Interviewer: The target is acyl carrier protein from Micrococcales: MTVDRRRILAELPLPLGPDAGELDAIRMAIALEDACGVTLPEDAIDVVHLGRSEAIESLLCTLAGGERCAAS

The starting nanobody, numbered sequentially along its chain, is: QVQLQESGGGLVQAGGSLRVSCAASGRRLRLYAVAWFRQAPGKEREFLAAMSIEGNTHYGDSVRGRFTISRDYAKNSVDLQLDGLRPEDTAVYYCAARRALEASTDEDDYDYWGQGTQVTVSS

Computed backbone of the complex, before any changes:
């Protein structure tokens, strides 16, 4: 299954602001799980992993088994 | 996958109180909207109470003012305090969770369910 990560990330409210907290990370996690059809690891549901597009791309690549982590 | 298990049911006299609890394992309940439903024999499942991820609550008309939903993040549980119990409150009580910010009153919107706990109210 191919996921259009670039289009999905462009529609999200990223980057999270400097005052973002746990609830903002949870909101992002739900949006990503819905859009990408994945279940995020609980230890990745924080501002560090979900606060920037680059961090999210790295996380999604890891969940896909590291295959084809191309910038697209 | 989140797994849910209810406890705290039992026999109580009319007018009494009972607290049912829903413990979660596998994932943290703070990541889910949660709800309580009940089902009496021969009846459809009835919505009782829900709490969104942000903590907003909603109650069914038949239980408003008598039942109170709360979360305990340290215990990874959601509880329902049942006050002013009546014989017609006799049912199996179920907790449910959905992967969404908002709770729902529709049982079909919930993906994860406990096995239920029996509450019996005698007159």
């Amino acid at each position: 299954m191919t996921v259009d990560r670039r289009r999905i990330l462009a529609e999200l409210p990223l980057p999270l602001g400097p005052d973002a907290g746990e609830l903002d990370a949870i909101r992002m996690a739900i949006a990503l799980e819905d859009a990408c059809g994945v279940t995020l690891p609980e230890d990745a549901i924080d501002v560090v992993h979900l606060g920037r597009s680059e961090a999210i791309e790295s996380l999604l690549c890891t969940l896909a088994g590291g295959e084809r982590c191309a910038a697209s | 996958q989140v797994q849910l298990q209810e406890s705290g049911g039992g026999l109580v006299q009319a007018g009494g109180s009972l607290r049912v609890s829903c413990a979660a394992s596998g994932r943290r309940l703070r990541l889910y909207a949660v709800a309580w439903f009940r089902q009496a024999p021969g009846k459809e499942r009835e919505f009782l109470a829900a709490m969104s991820i942000e903590g907003n609550t909603h109650y069914g008309d038949s239980v408003r003012g008598r039942f109170t939903i709360s979360r305990d993040y340290a215990k990874n549980s959601v509880d329902l305090q049942l006050d002013g119990l009546r014989p017609e409150d006799t049912a199996v009580y179920y907790c449910a969770a959905r992967r969404a910010l908002e709770a729902s009153t529709d049982e079909d919107d919930y993906d994860y369910w406990g096995q239920g706990t029996q509450v019996t109210v005698s007159s």

Designer: Every structure and outcome here comes from computation, not from measured binding.

Interviewer: Binder E54 touches target L23 and salt-bridges target R27, while its CDR2 neighbor N56 has no steady contact. Would E54->D/N56->T strengthen the grip?

Designer: Yes, predicted binding strengthens, and this becomes the parent. D54 keeps L23 but loses the bridge, and T56 stays unengaged. Binder I53 gains target L23, so the shorter acid may let the loop settle, though neither mutation is isolated.

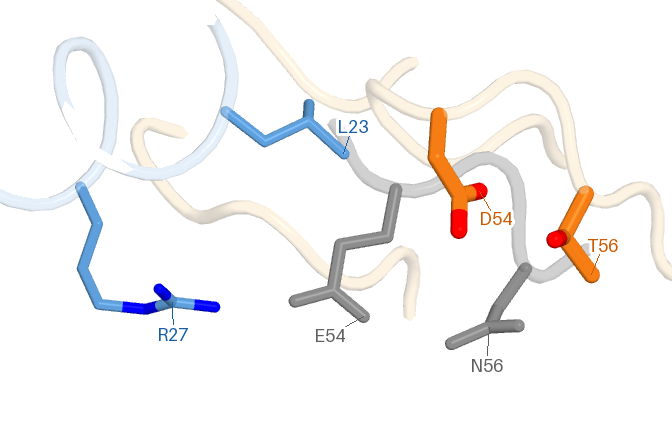
E54->D/N56->T near target L23 and R27, with old side chains gray, new ones orange and target residues blue. Throughout, dashed lines are the polar contacts of just the one model drawn; the text goes by what most predictions agree on, which may be fewer bonds.

Interviewer: In CDR1, R28 packs and hydrogen-bonds with target E42, and R30 pairs with target E22. Does R28->S/R30->L gain or lose affinity?

Designer: It loses much of its predicted affinity, with no reliable placement. Removing positive charges beside these glutamates is the likely cost.

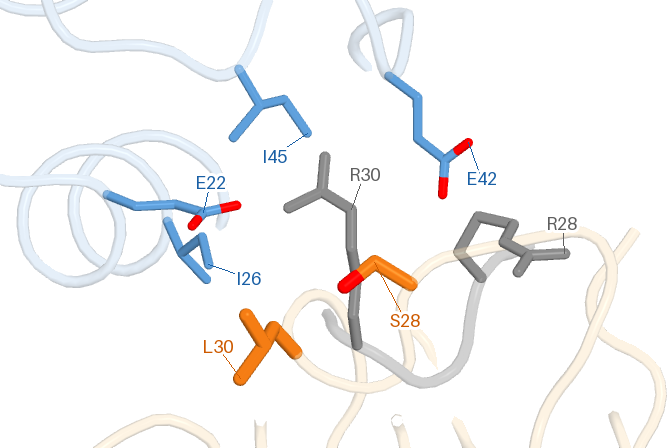
R28->S/R30->L with target E22, I26, E42 and I45.

Interviewer: Binder I53 rests on target L23 and I26, and CDR3's L101 on target I26 and R27. Is I53->F/L101->R stronger or weaker than the parent?

Designer: Far weaker in the prediction, and no clear pose emerges. The ring may crowd the helix, or the new arginine may repel target R27.

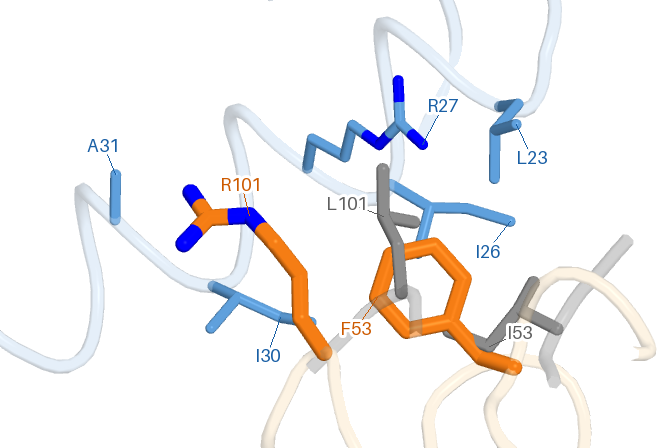
I53->F/L101->R with target L23, I26, R27 and I30.

Interviewer: Binder D54 touches target L23, and A100 grazes target I30. With D54->E/A100->G, is binding tightened or loosened?

Designer: Loosened, by the look of the model. E54 regains the bridge to target R27 and G100 still grazes I30, but packing is lost, including binder I53 against target L23. The bridge may not repay that, or glycine may make CDR3 too flexible.

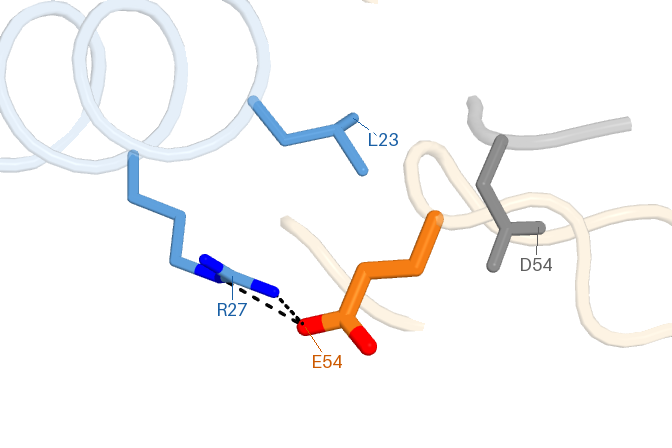
D54->E with target L23 and R27.

Interviewer: Binder R28 leans on target E42 and hydrogen-bonds to it through its own backbone. What does R28->K do to affinity?

Designer: It leaves predicted affinity about the same, so the parent stays. Lysine makes the same contacts, presumably because it has the same backbone and a similarly long side chain.

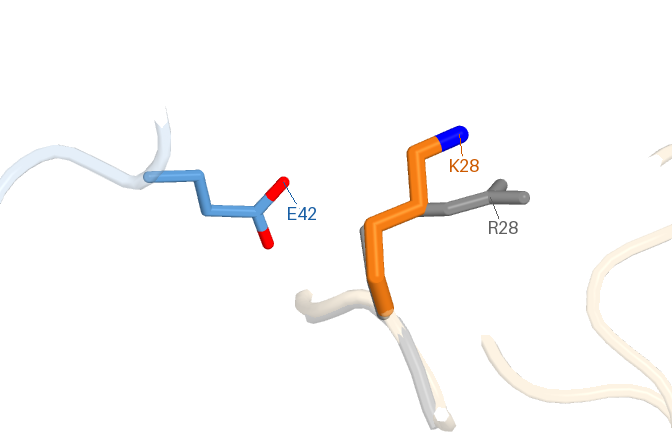
R28->K with target E42.

Interviewer: Binder R27 bridges target E33 and E42 and hydrogen-bonds to the L40 backbone. Binder L31 packs against target I26, E42 and I45. Does R27->K/L31->N bind less well?

Designer: Yes, less well by prediction, and its position becomes uncertain. Lysine has fewer hydrogen-bond donors than arginine, and asparagine is polar for that greasy patch. Either could matter.

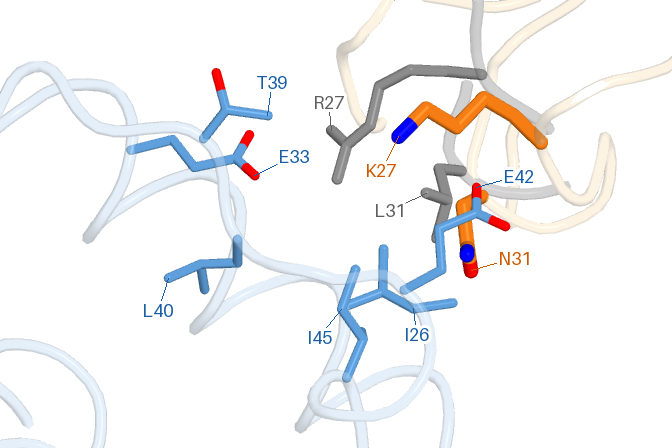
R27->K/L31->N with target I26, E33, L40, E42 and I45.

Interviewer: In CDR3, R99 touches target I30 and bridges E33, while L101 lies against target I26 and R27. Would R99->V/L101->I strengthen the grip?

Designer: No, the modelled grip weakens sharply, leaving no dependable pose. Valine cannot pair with E33, a plausible cause, though isoleucine's branching may contribute.

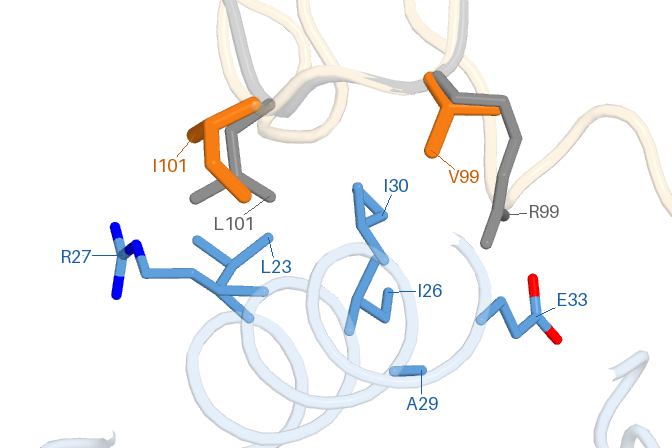
R99->V/L101->I laid onto the parent's pose, with target I26, R27, I30 and E33.

Interviewer: Binder L31 contacts target I26, E42 and I45, and CDR3's E107 has no steady partner. Does L31->I/E107->P gain or lose affinity?

Designer: It gains predicted affinity and becomes the parent. I31 packs against target I26 and I30, while binder R30 now reaches target E42 and I45. Binder R28 loses its backbone hydrogen bond. Isoleucine may make room for R30, although P107, still out of contact, could help by stiffening CDR3.

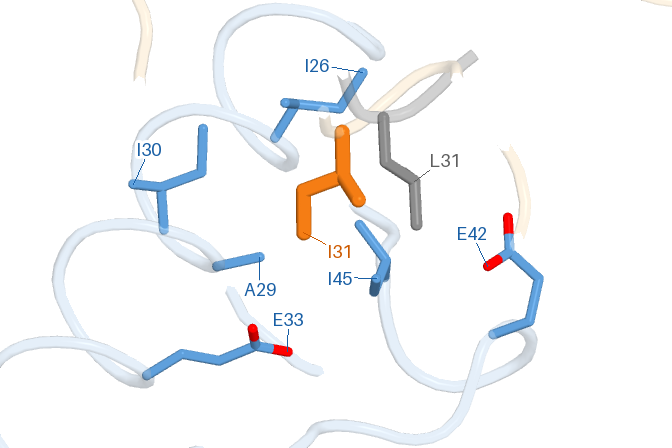
L31->I with target I26, I30, E42 and I45.

Interviewer: Binder L101 now packs against target R27. Is L101->S stronger or weaker?

Designer: Stronger, as computed, so it is carried forward. Serine only brushes target R27 and I30, so the contacts don't explain the gain. Leucine's packing appears dispensable.

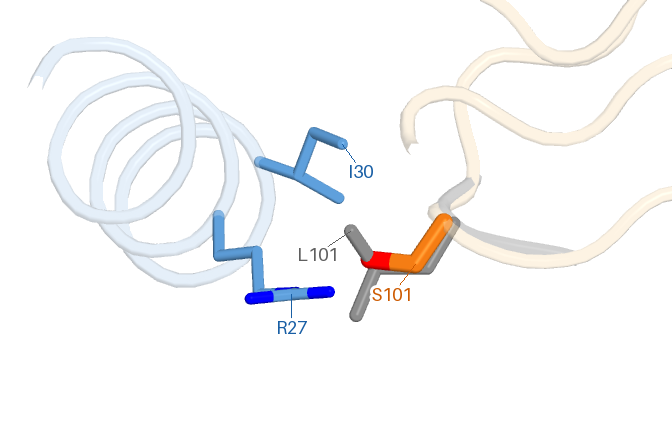
L101->S with target R27 and I30.

Interviewer: In this parent, I31 sits on target I26, A29 and I30, and R99 bridges target E33 and D34. With I31->L/R99->L, is binding tightened or loosened?

Designer: Greatly loosened, the model suggests. L31 shifts to target I45, and binder R30 loses its hydrogen bond there. L99 touches target I30 but cannot pair with acids. Both changes probably cost something.

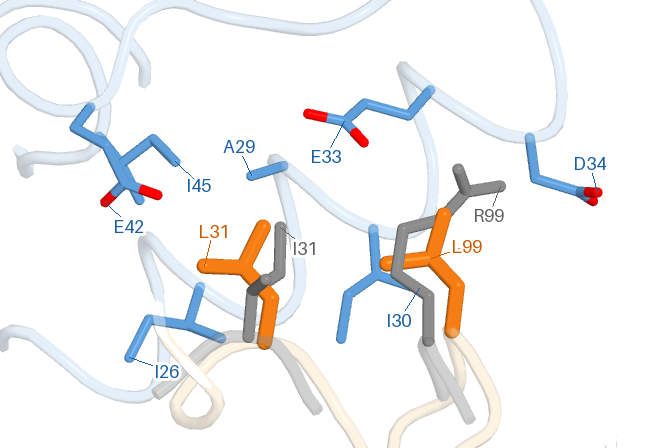
I31->L/R99->L with target I26, I30, E33, D34 and I45.

Interviewer: Binder R30 bridges target E22 and E42, packs against I26 and I45, and hydrogen-bonds to the E42 and I45 backbone. Binder S101 skims target R27 and I30. What does R30->S/S101->M do to affinity?

Designer: It reduces predicted affinity steeply. S30 hardly reaches target I26. M101 packs against target I26, R27 and I30, and binder R28 picks up E22, but these apparently cannot replace R30's network.

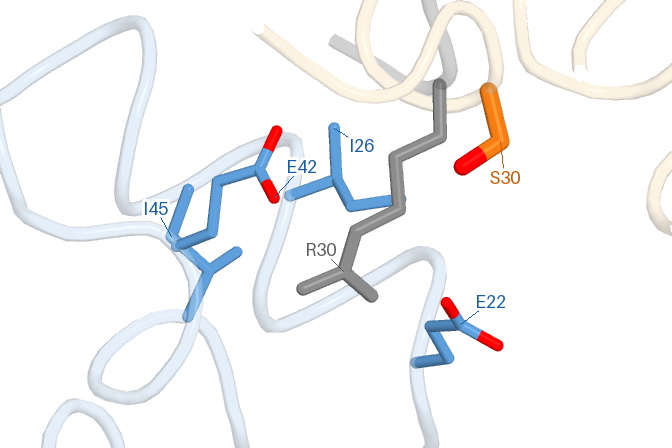
R30->S with target E22, I26, E42 and I45.

Interviewer: Binder R99 pairs with target E33 and D34, and A100 just meets target I30. Does R99->L/A100->Y bind less well?

Designer: Yes, far less well in the model, with no convincing pose. The lost salt bridges are again suspect, and tyrosine may be too bulky.

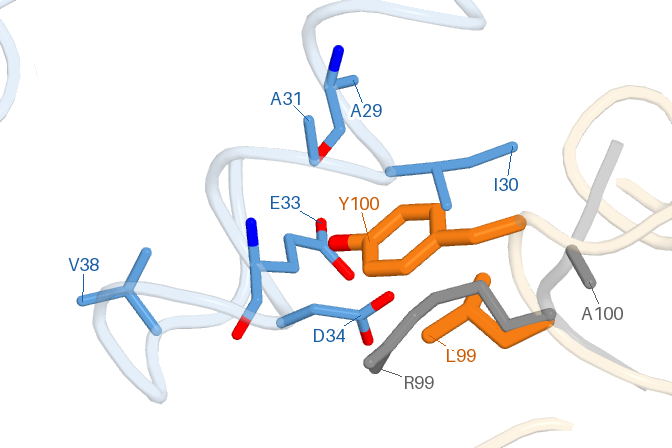
R99->L/A100->Y laid onto the parent's pose, with target I30, E33 and D34.

Interviewer: Binder R27 bridges target E33, touches T39 and hydrogen-bonds to the L40 backbone, while S101 makes only glancing contact. Would R27->N/S101->G strengthen the grip?

Designer: No, the expected grip is much weaker, and the placement is unclear. Short, neutral asparagine probably cannot span that site, though glycine could also loosen CDR3.

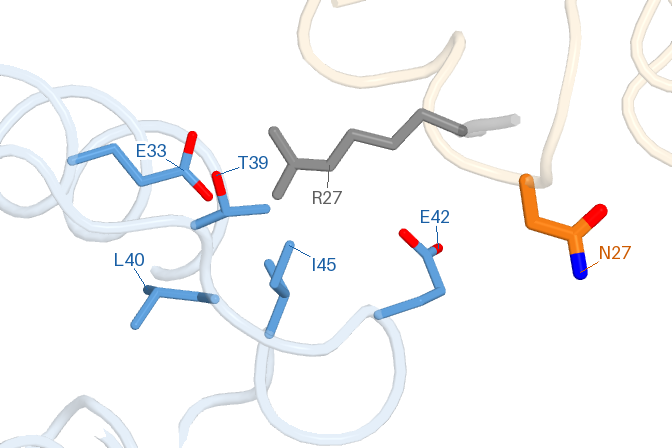
R27->N with target E33, T39 and L40.

Interviewer: CDR1's A33 has no steady contact, and S101 brushes target R27 and I30. Does A33->S/S101->F gain or lose affinity?

Designer: Neither, predicted affinity is roughly conserved, and the parent stays. S33 remains unengaged. F101 packs against target L23 and R27, but binder I53 and D54 lose L23, which looks like an even trade.

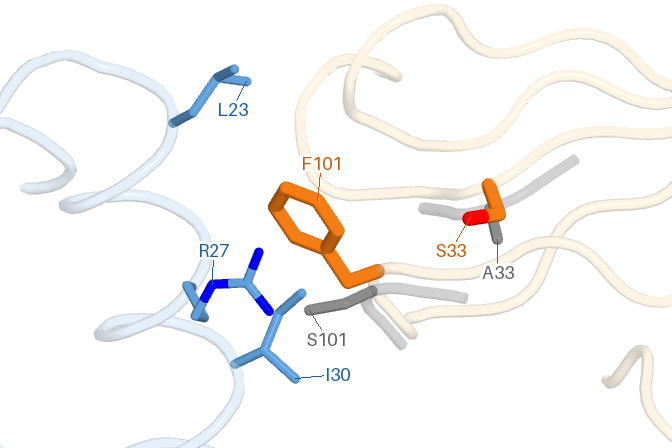
A33->S/S101->F with target L23, R27 and I30.

Interviewer: Binder R30 links target E22, E42 and I45, and I31 covers target I26, A29 and I30. Is R30->H/I31->M stronger or weaker?

Designer: Much weaker by prediction, without a trustworthy pose. Histidine is shorter and mostly neutral, and flexible methionine may fit the helix less snugly.

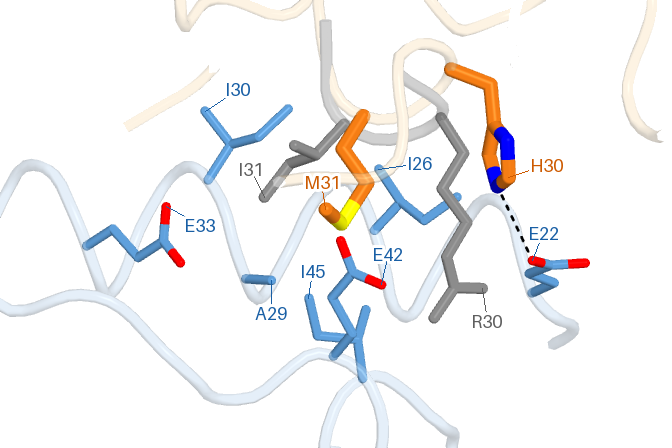
R30->H/I31->M with target E22, I26, I30, E42 and I45.

Interviewer: Binder R30 engages both target acids and target backbone. With R30->K alone, is binding tightened or loosened?

Designer: Drastically loosened, as modelled, and no pose stands out. Since the charge is kept, the site seems to need arginine's flat guanidinium group, which can hydrogen-bond in several directions.

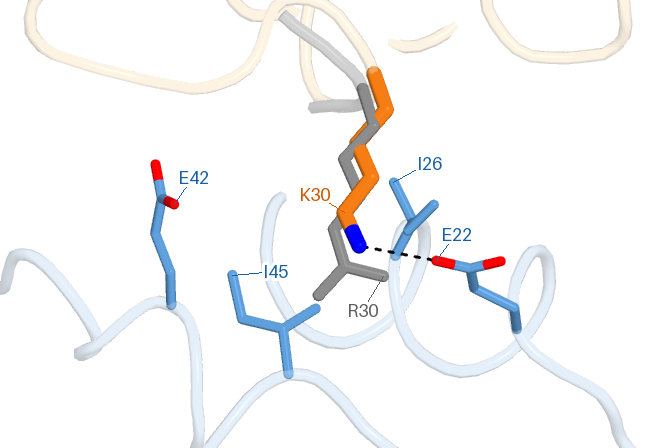
R30->K with target E22, I26, E42 and I45.

Interviewer: Binder R27 contacts target E33, T39 and L40, and S101 lightly meets target R27 and I30. What does R27->N/S101->A do to affinity?

Designer: It cuts predicted affinity heavily, and the pose is unresolved. Alanine does no more than glycine to rescue N27, which points toward the missing arginine without isolating it.

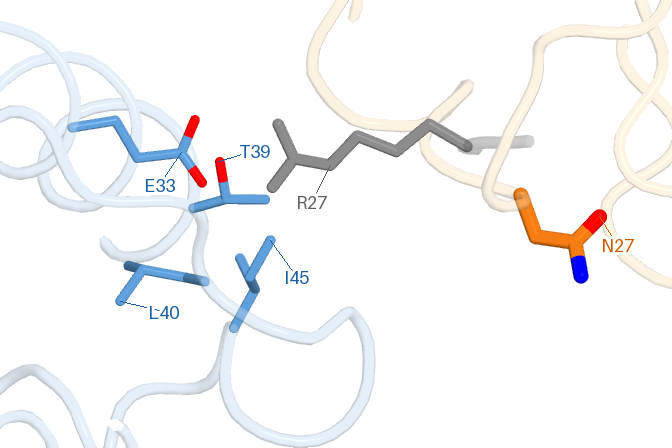
R27->N with target E33, T39 and L40.

Interviewer: Binder I31 packs against target I26, A29 and I30. Does I31->V bind less well?

Designer: Yes, far less well, as computed. Valine only grazes target I26, I30 and I45. Binder R27 loses its bond to target L40, and R99 its bridge to D34. One carbon's worth of packing may help position those arginines.

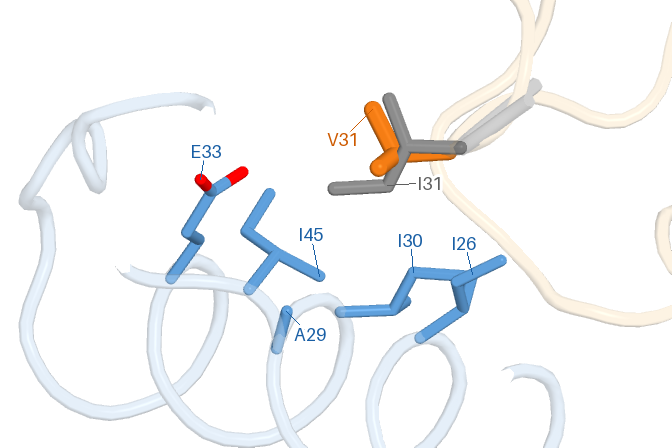
I31->V with target I26, A29, I30 and I45.

Interviewer: Which design is best overall?

Designer: The parent carrying L31->I/E54->D/N56->T/L101->S/E107->P. It is predicted to bind far better than the start, with moderate confidence in the interface. Its sequence is: QVQLQESGGGLVQAGGSLRVSCAASGRRLRIYAVAWFRQAPGKEREFLAAMSIDGTTHYGDSVRGRFTISRDYAKNSVDLQLDGLRPEDTAVYYCAARRASEASTDPDDYDYWGQGTQVTVSS

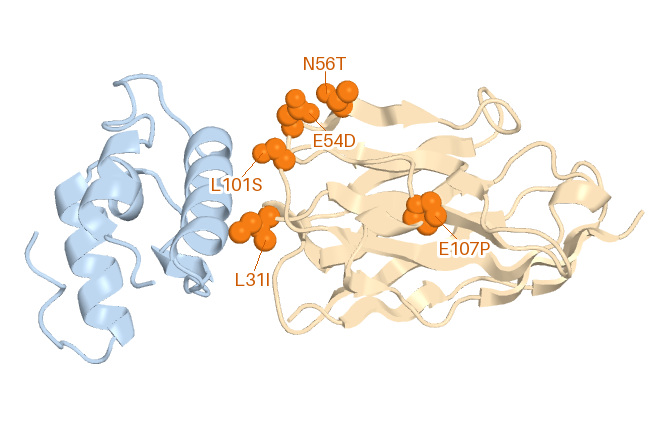
The final complex, target pale blue and binder pale orange, with side chains that differ from the start as orange spheres.

Interviewer: What does this target want from a binder?

Designer: The predictions favor hydrophobic packing on its helix, flanked by arginines that meet its acids. Binder I31 fits target I26, A29 and I30, while I53 and D54 cover L23. Binder R30 holds target E22, E42 and the I45 backbone, R27 reaches E33 and the L40 backbone, and R99 pairs with E33 and D34.

They argue against lysine at binder position 30 or valine at 31, each tested alone, and against replacing R27 or R99, though that evidence comes from paired mutations. There is more freedom at 28, which accepts lysine, and at 101, where serine is favored over leucine and added packing brings no clear predicted gain.